# Designing a minibinder for the bacterial molybdopterin synthase sulfur carrier subunit

Target sequence: MRVTVRLFARLREITGQGEIERQVPEGATADSVWEGLADEFPGIRQYRTISSCAVNEEYASFGTSLAEGDEVAFLPPVSGGSVGQRDGIRGRFRAVRDQGFHV

Starting binder: SQEEIYLMYMAKLRAKPPLNPSQKKKFKRVIRLYEEADELFDRAMKRVKGLAGLDKEKRQRLFNEIIDEGEDKGDELDKEIMKLVKEIVDED

Predicted starting complex, target first:
């Protein structure tokens, strides 16, 4: 079955994509979709236990079963993602400043 | 710490399905704010890329202005998201 995955913030940065179409087995859950993405993009694994998910813009657990055409969104912490990273949306801009222009 | 408080609320959110209609509406706004944050960052980075070809001093000044604006707007989005998450978790 086909599902659409929406990725935000640090997850979007790691994968390079804000929206991904995936072909998944019938009976797939949000967690199995996450694991398939994590196999392809290992850098997202650290966010699994600290992210929330939604199905069709409604809050959902990772154990939620998916249906054909569902949209799954993964929402990492607003605090800037991984442990020890800069905080929040503000922190993304601080990181760019610290790198500097032309670094 | 702020990070510890935030992680506490996110953990409580993950343990709190299902949401009532008021909480669902707030969660939809959280998703929208995440979209706005990515749009804000994308616009800022596009403006930074647009500085190529300017003299060095002008590039640095405009870079700093773009990043300063981004930090201010990002801080407001951070606060709004945290407020909504707390409201969802603390509701009823």
């Amino acid at each position: 079955m086909r599902v659409t995955v929406r990725l935000f913030a640090r997850l979007r940065e790691i994968t390079g994509q804000g929206e991904i179409e995936r072909q998944v087995p019938e009976g797939a859950t949000a967690d199995s979709v996450w694991e398939g993405l994590a196999d392809e993009f290992p850098g997202i694994r650290q966010y699994r236990t600290i992210s929330s998910c939604a199905v069709n813009e409604e809050y959902a657990s990772f154990g939620t079963s998916l249906a054909e055409g569902d949209e799954v969104a993964f929402l990492p912490p607003v605090s800037g993602g991984s442990v020890g990273q800069r905080d929040g949306i503000r922190g993304r801009f601080r990181a760019v400043r610290d790198q500097g222009f032309h670094v | 710490s702020q990070e510890e408080i935030y992680l506490m609320y996110m953990a409580k959110l993950r343990a709190k399905p299902p949401l009532n209609p008021s909480q669902k509406k707030k969660f939809k706004r959280v998703i929208r704010l995440y979209e706005e944050a990515d749009e804000l960052f994308d616009r800022a980075m596009k403006r930074v890329k647009g500085l190529a070809g300017l003299d060095k001093e002008k590039r640095q000044r405009l870079f700093n202005e773009i990043i300063d604006e981004g930090e201010d707007k990002g801080d407001e989005l951070d606060k709004e998201i945290m407020k909504l998450v707390k409201e969802i978790v603390d509701e009823d």

All structures and effects on binding described here come from computer prediction, not from laboratory tests.

## F27N, I31T, R59N and I67V

Are these changes expected to increase affinity over the incumbent, the best design so far and at present the starting binder?

No, a large decrease is expected, and the starting binder stays. The binder's F27 lies against the target's A54, E58, Y59 and L75, whereas the small, polar N27 only grazes Y59. T31 gives up the target's E57, V67 no longer reaches V96, and N59 keeps F101. Lost hydrophobic coverage is a plausible cause, though no change is tested alone.

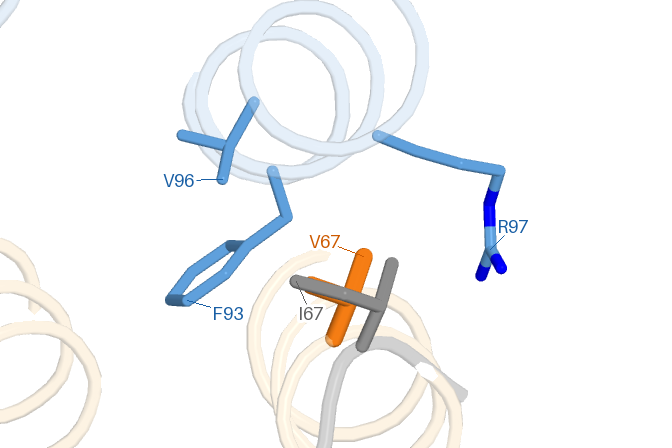
I67V beside the target's F93, V96 and R97, with the old side chain gray, the new one orange and target residues blue. Only one of the repeated predictions is pictured each time, with dashes for its possible hydrogen bonds; the text follows the consensus of the predictions, so the two can differ.

## A37Y, D38Q and M45Y

Is this mutant predicted to bind less well than the incumbent?

Yes, much weaker binding is predicted, so it is dropped. On the binder's second helix, Q38 keeps the hydrogen bond to the backbone of the target's A9 but, being neutral, loses the salt bridges to R12 and R92. Y37 still meets the target's I89, while Y45 shifts from V96 to F101 and H102. The missing charge is a likely contributor.

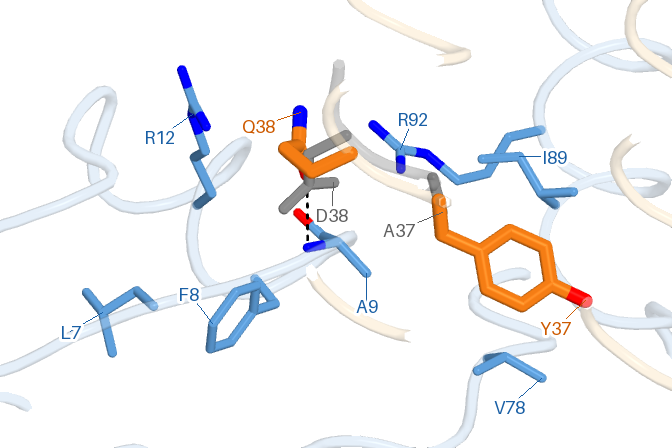
D38Q and A37Y near the target's A9, R12, I89 and R92.

## F63W and D78Y

If these changes were made, would predicted binding suffer?

No, it is predicted to hold about steady, and the incumbent stays. On the third helix, W63 covers the target's V96, R97, G100 and F101 just as phenylalanine does. Y78 trades hydrogen bonds to the backbone of the target's I89 and R90 for contact with V78 and S79, suggesting those bonds are replaceable.

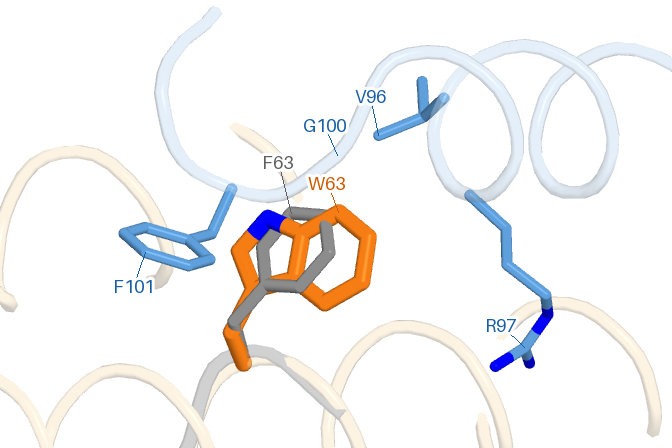
F63W beside the target's V96, R97, G100 and F101.

## N64M and D75E

How is this mutant expected to bind compared with the incumbent?

More tightly, in the model, and both changes are carried forward. The binder's N64 hardly reaches the target's R97, but the longer, nonpolar M64 rests against it. E75 meets the target's R90 as D75 does. The first helix also shifts its contacts, bringing M10 onto the target's I50 and P77, so the source of the gain is uncertain.

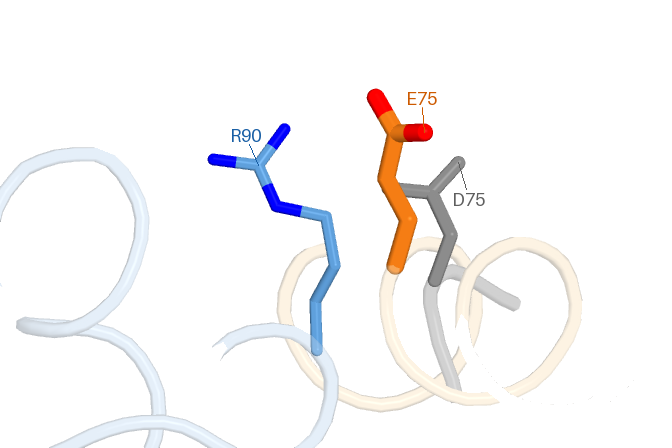
D75E next to the target's R90.

## L7E and A11D

What is the predicted consequence of these changes for target engagement?

Probably weaker engagement, so neither is kept. The binder's L7 sits against the target's P77, which E7 only brushes, and D11 loses alanine's faint contact with T49 and I50. The binder's M10 also leaves I50 and P77. Acidic groups seem poorly suited to this largely nonpolar patch.

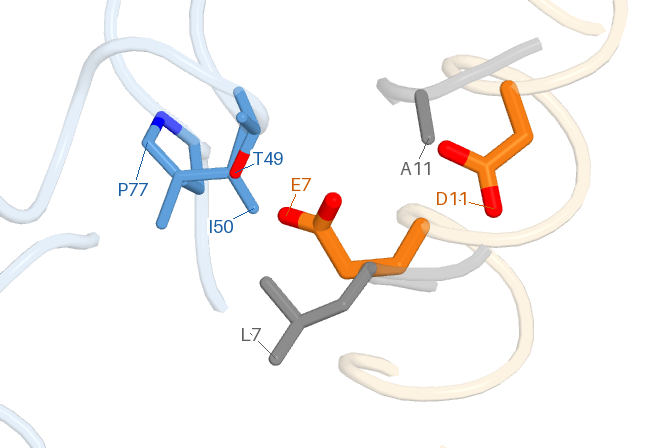
L7E and A11D near the target's T49, I50 and P77.

## L7E, K28D and E75L

By your best estimate, do these changes strengthen, weaken or preserve binding?

They weaken it greatly, by the computed estimate, and are discarded. E7 again fails to cover the target's P77. D28 replaces a salt bridge to the target's E58 with a negative charge near E57, where repulsion is likely. L75 on the binder still touches the target's R90 but cannot complement its charge.

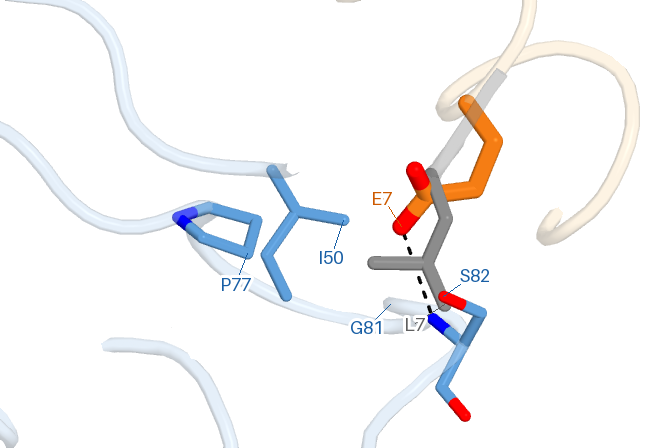
L7E near the target's I50, P77, G81 and S82.

## R14W and M82R

Is this pair expected to increase affinity?

No, a large decrease is expected, and the incumbent stays. The binder's R14 hydrogen-bonds to the backbone of the target's R48 and lies along T49, S51 and F62, while M82 only skims S79. The mutant cannot be placed reliably, so its contacts offer no explanation. A rigid tryptophan may fit poorly at 14, but R82 could also be responsible.

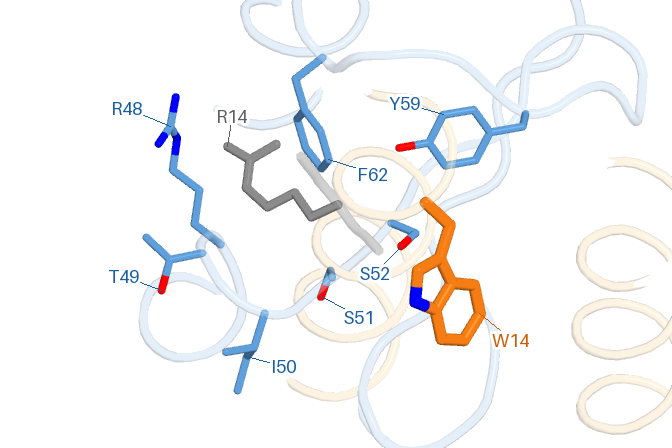
R14W, laid onto the earlier design's pose, among the target's R48 to S52, Y59 and F62.

## Y6N, F27K, M64D and D78A

Would this mutant be expected to bind less well than the incumbent?

Yes, far weaker binding is expected, and it is set aside. K27 keeps the target's Y59 but loses A54, and N6 loses P77 and S79. A78 gives up hydrogen bonds to the target's backbone at I89 and R90. D64 gains a salt bridge to the target's R97, apparently too little to offset losses that include both aromatic rings.

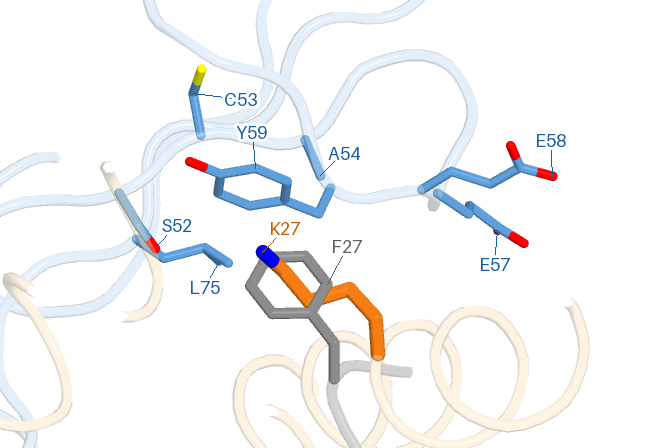
F27K beside the target's A54, E57, E58, Y59 and L75.

## Y6D, D42Q, M45Y and V48I

If these changes were made, would predicted binding suffer?

No, the model has it roughly unchanged, and none is adopted. D6 exchanges the ring's contact with the target's P77 for a hydrogen bond to S79. Q42 loses its salt bridge to the target's R12, Y45 leaves V96, and I48 keeps F101. Either the lost contacts matter little or the gains balance them.

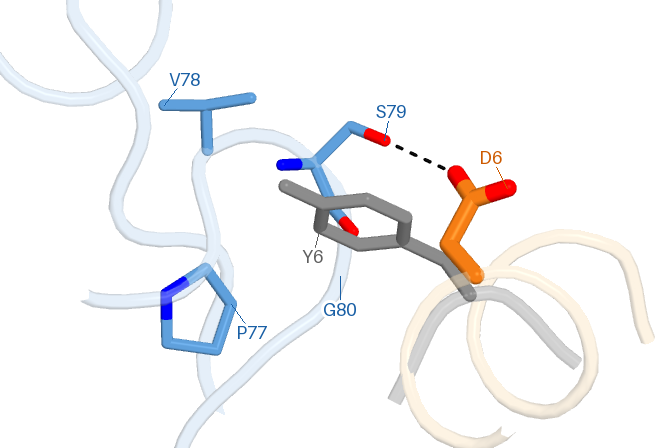
Y6D near the target's P77, V78, S79 and G80.

## K16V, F27V, L51M and M64D

How is this mutant expected to bind compared with the incumbent?

Much more weakly, as modelled, so the incumbent stands. In the binder's loop, V16 loses lysine's contact with the target's Y59, including a hydrogen bond from the binder's backbone. V27 meets the target's E58 and Y59 but not A54. M51 keeps the target's F101, and D64 again pairs with R97. A loosened hold around Y59 may explain the drop.

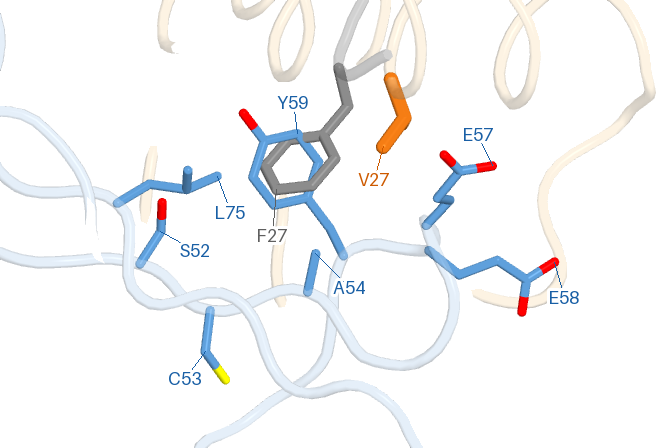
F27V beside the target's A54, E57, E58, Y59 and L75.

## I31A, Y34W, F41L and E71A

What is the predicted consequence of these changes for target engagement?

Probably far weaker engagement, and all are discarded. In the incumbent, I31 touches the target's E57, Y34 nestles among F8, L75, P76 and V78, F41 covers R92, F93 and V96, and E71 forms a salt bridge with R97. The mutant has no trustworthy pose, so the cause is unclear. Shrinking several interface side chains while enlarging a well-surrounded one may spoil the fit.

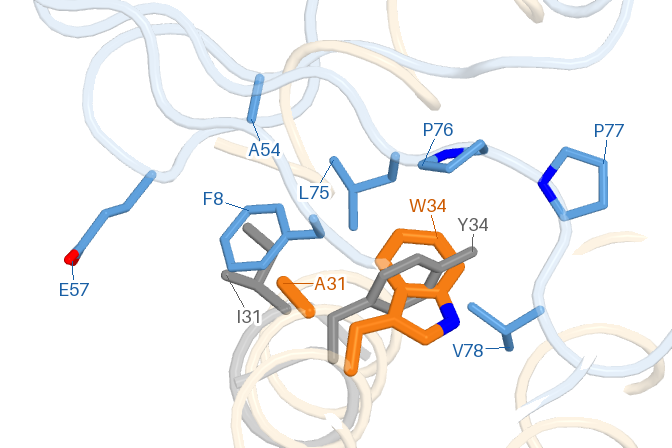
Y34W and I31A, laid onto the earlier design's pose, near the target's F8, E57, L75, P76 and V78.

## Y6D, Y34F and F41W

By your best estimate, do these changes strengthen, weaken or preserve binding?

They strengthen it, by the computed estimate, and the mutant becomes the incumbent. F34 loses tyrosine's hydrogen bond to the backbone of the target's P76 but keeps its nonpolar neighbors and adds A9. W41 sets a larger ring against the target's R92, F93 and V96, and D6 hydrogen-bonds to the backbone of G80. The pocket around 34 apparently needs no hydroxyl, although the credit cannot be divided.

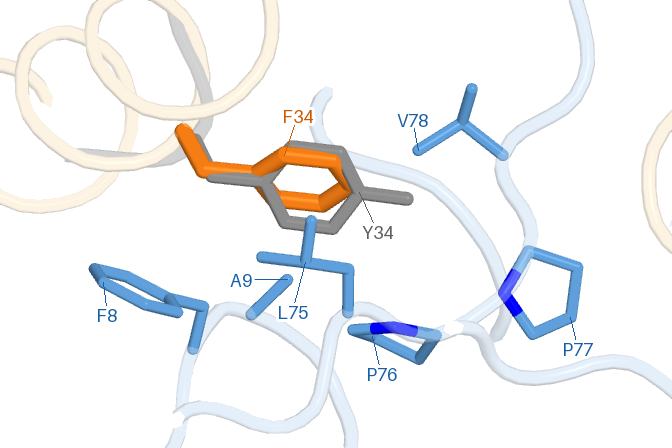
Y34F among the target's F8, A9, L75, P76, P77 and V78.

## Q2E, M10A, R14N and D78A

Are these changes expected to increase affinity?

Yes, an increase is expected, and all are carried forward. The binder's previously unengaged position 2 now forms a salt bridge with the target's R90. N14 hydrogen-bonds to the backbone of the target's R48 and S51 without placing a positive charge near R48. A10 fits against the target's I50 and P77, and A78 swaps hydrogen bonds for contact with V78 and R90. Better charge matching may contribute.

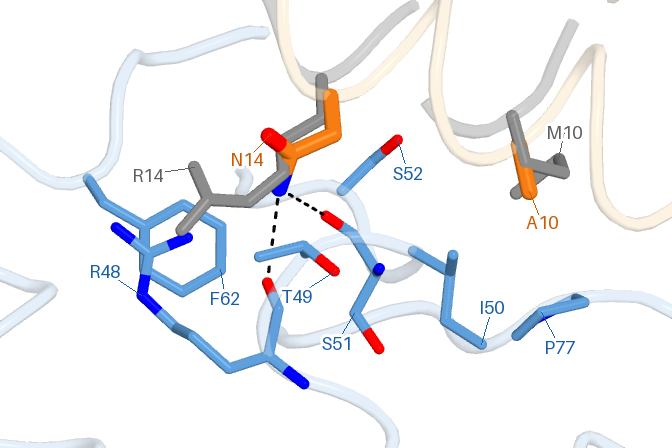
R14N and M10A near the target's R48 to S52, F62 and P77.

## N14Y, I31V and L40I

Is this mutant predicted to bind less well than the incumbent?

Yes, weaker binding is predicted, so it is not kept. Y14 lies along the target's T49, S51 and F62 but loses the hydrogen bonds to the backbone of R48 and S51. V31 moves from the target's E57 to L75, and I40 keeps F93. The result suggests that bulk at 14 is no substitute for those bonds.

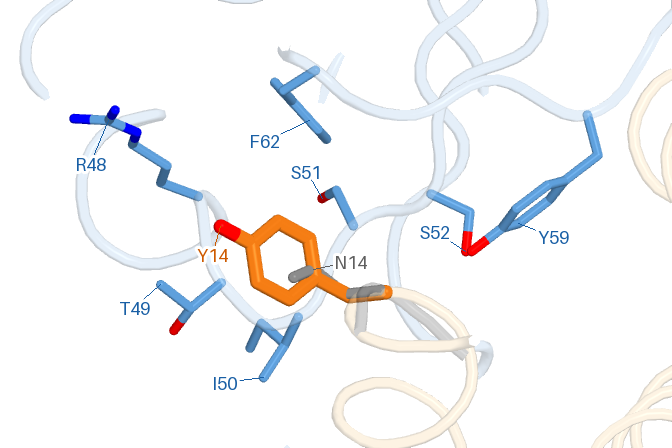
N14Y among the target's R48 to S52, Y59 and F62.

## N14R, K28V, E71R and I81Y

If these changes were made, would predicted binding suffer?

Yes, it is predicted to suffer, and the incumbent stays. R14 keeps the hydrogen bonds and adds contacts, but returns a positive charge to the vicinity of the target's R48. R71 replaces salt bridges to the target's R94 and R97 with a like charge near R97. V28 and Y81 alter their contacts little, making repulsion the likeliest reading.

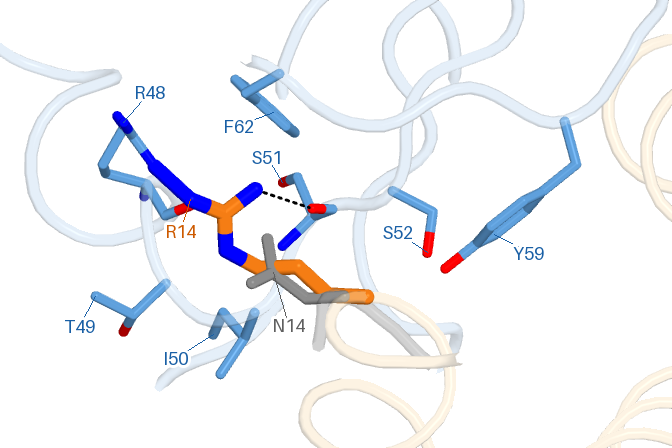
N14R among the target's R48 to S52, Y59 and F62.

## A37E and G70I

How is this mutant expected to bind compared with the incumbent?

More weakly, in the model, and it is dropped. The binder's A37 tucks against the target's I89 and hydrogen-bonds through its backbone to R92, whereas E37 only grazes A9, V78 and I89. I70 gains contact with the target's I89 and F93, but the binder's E2 loses R90. A larger, charged side chain may sit badly at 37.

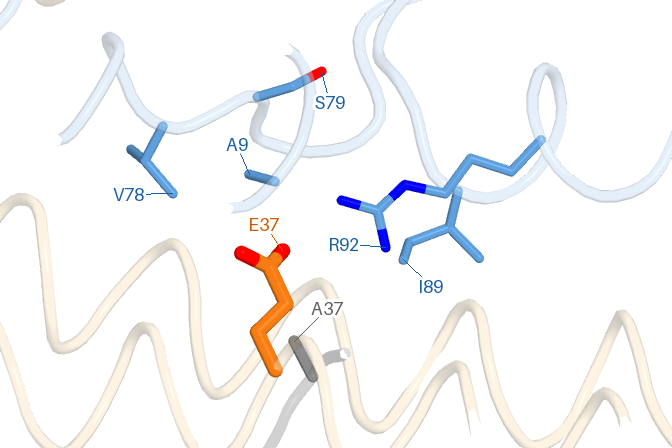
A37E near the target's A9, V78, S79, I89 and R92.

## W41F and M64D

What is the predicted consequence of these changes for target engagement?

Probably little change, so the incumbent remains. F41 covers the target's R92, F93 and V96 as tryptophan does, and D64 loses methionine's contact with R97. Two residues adopted earlier are thus replaced without evident cost, suggesting that either ring serves at 41 and that M64 is dispensable here.

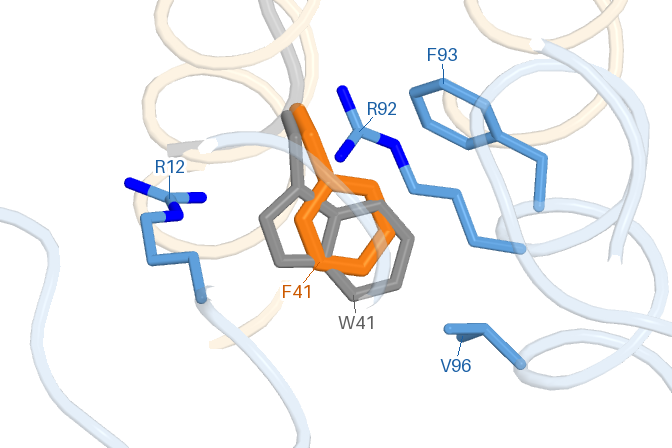
W41F beside the target's R12, R92, F93 and V96.

## F27Y and M45I

By your best estimate, do these changes strengthen, weaken or preserve binding?

They roughly preserve it, by the computed estimate, and are not adopted. Y27 loses the target's A54 but stays against S52 and Y59, adding a hydrogen bond to S52. Position 45 goes from a faint touch on the target's F93 to no lasting contact. Unlike the earlier replacements at 27, tyrosine retains the ring, which may be what matters.

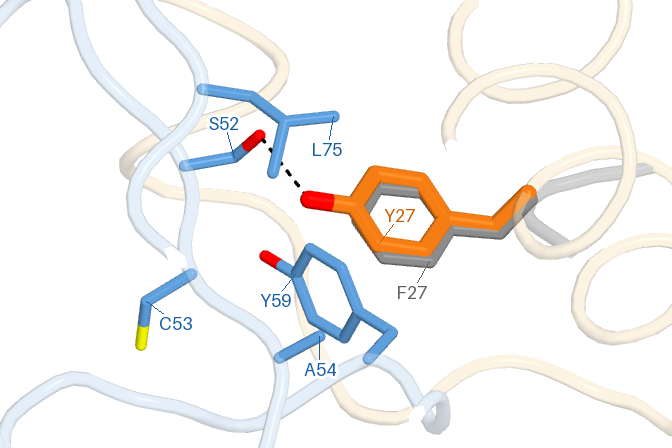
F27Y beside the target's S52, C53, A54, Y59 and L75.

## D6Y, K16V, A44W and I67Y

Are these changes expected to increase affinity?

No, a large decrease is expected, and the incumbent stays. Y6 forfeits aspartate's hydrogen bond to the target's S79 and salt bridge to R90, and V16 again loses the hydrogen bond to Y59. W44 adds the target's V96, while Y67 leaves it for R94 and a hydrogen bond to R97. The lost polar contacts, or crowding around the target's F93, could be responsible.

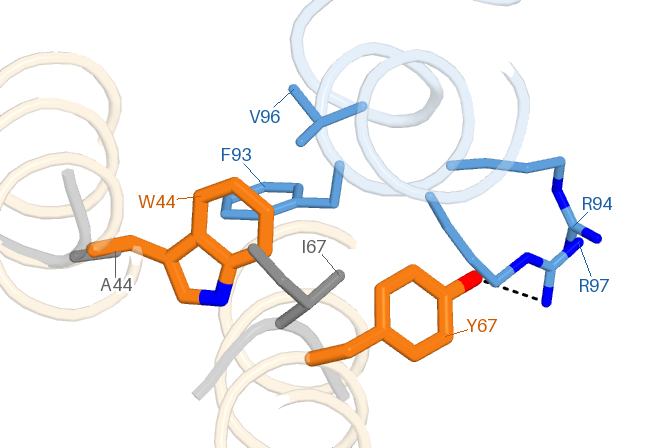
I67Y and A44W beside the target's F93, R94, V96 and R97.

## The final design

The best design carries Q2E, Y6D, M10A, R14N, Y34F, F41W, N64M, D75E and D78A. It is predicted to bind far better than the starting binder, with a confidently modelled interface.

Final binder: SEEEIDLMYAAKLNAKPPLNPSQKKKFKRVIRLFEEADELWDRAMKRVKGLAGLDKEKRQRLFMEIIDEGEDKGEELAKEIMKLVKEIVDED

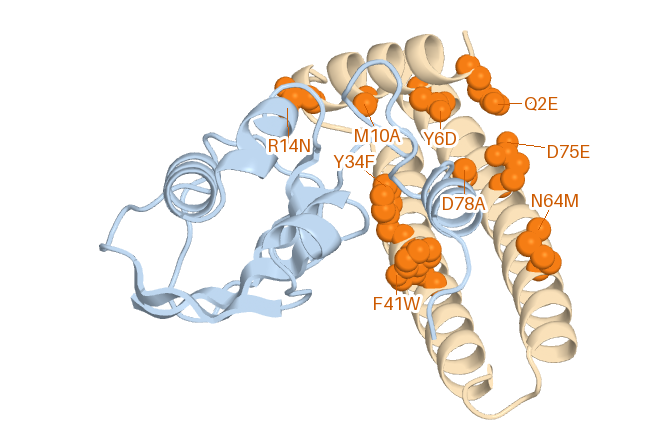
The final complex, with the target pale blue, the binder pale orange and side chains that differ from the start as orange spheres.

## What does this target want from a binder?

Since every mutant combines changes, each preference is an inference. The predictions favor an aromatic framework: phenylalanine or tyrosine at binder position 27 against the target's Y59, phenylalanine at 34 among F8, L75 and P76, and phenylalanine or tryptophan at 41 and 63 along the helix bearing F93 and V96. Leucine at 7, isoleucine at 31 and 67, and alanine at 37 supply nonpolar support.

They also favor acids facing the target's arginines: the binder's E2, D6 and E75 at R90, D38 at R12 and R92, and E71 at R94 and R97. Position 14 does best as a neutral hydrogen-bonding asparagine, and the binder's K16 is worth keeping for its backbone bond to the target's Y59. Binder positions 45, 64 and 78 appear more forgiving.

The changes to avoid, by these predictions, are removing the ring at 27, placing an aromatic ring at 14, neutralizing 38, enlarging 37, putting acids at 7 or 28, and bringing positive charge up to the target's R48 or R97.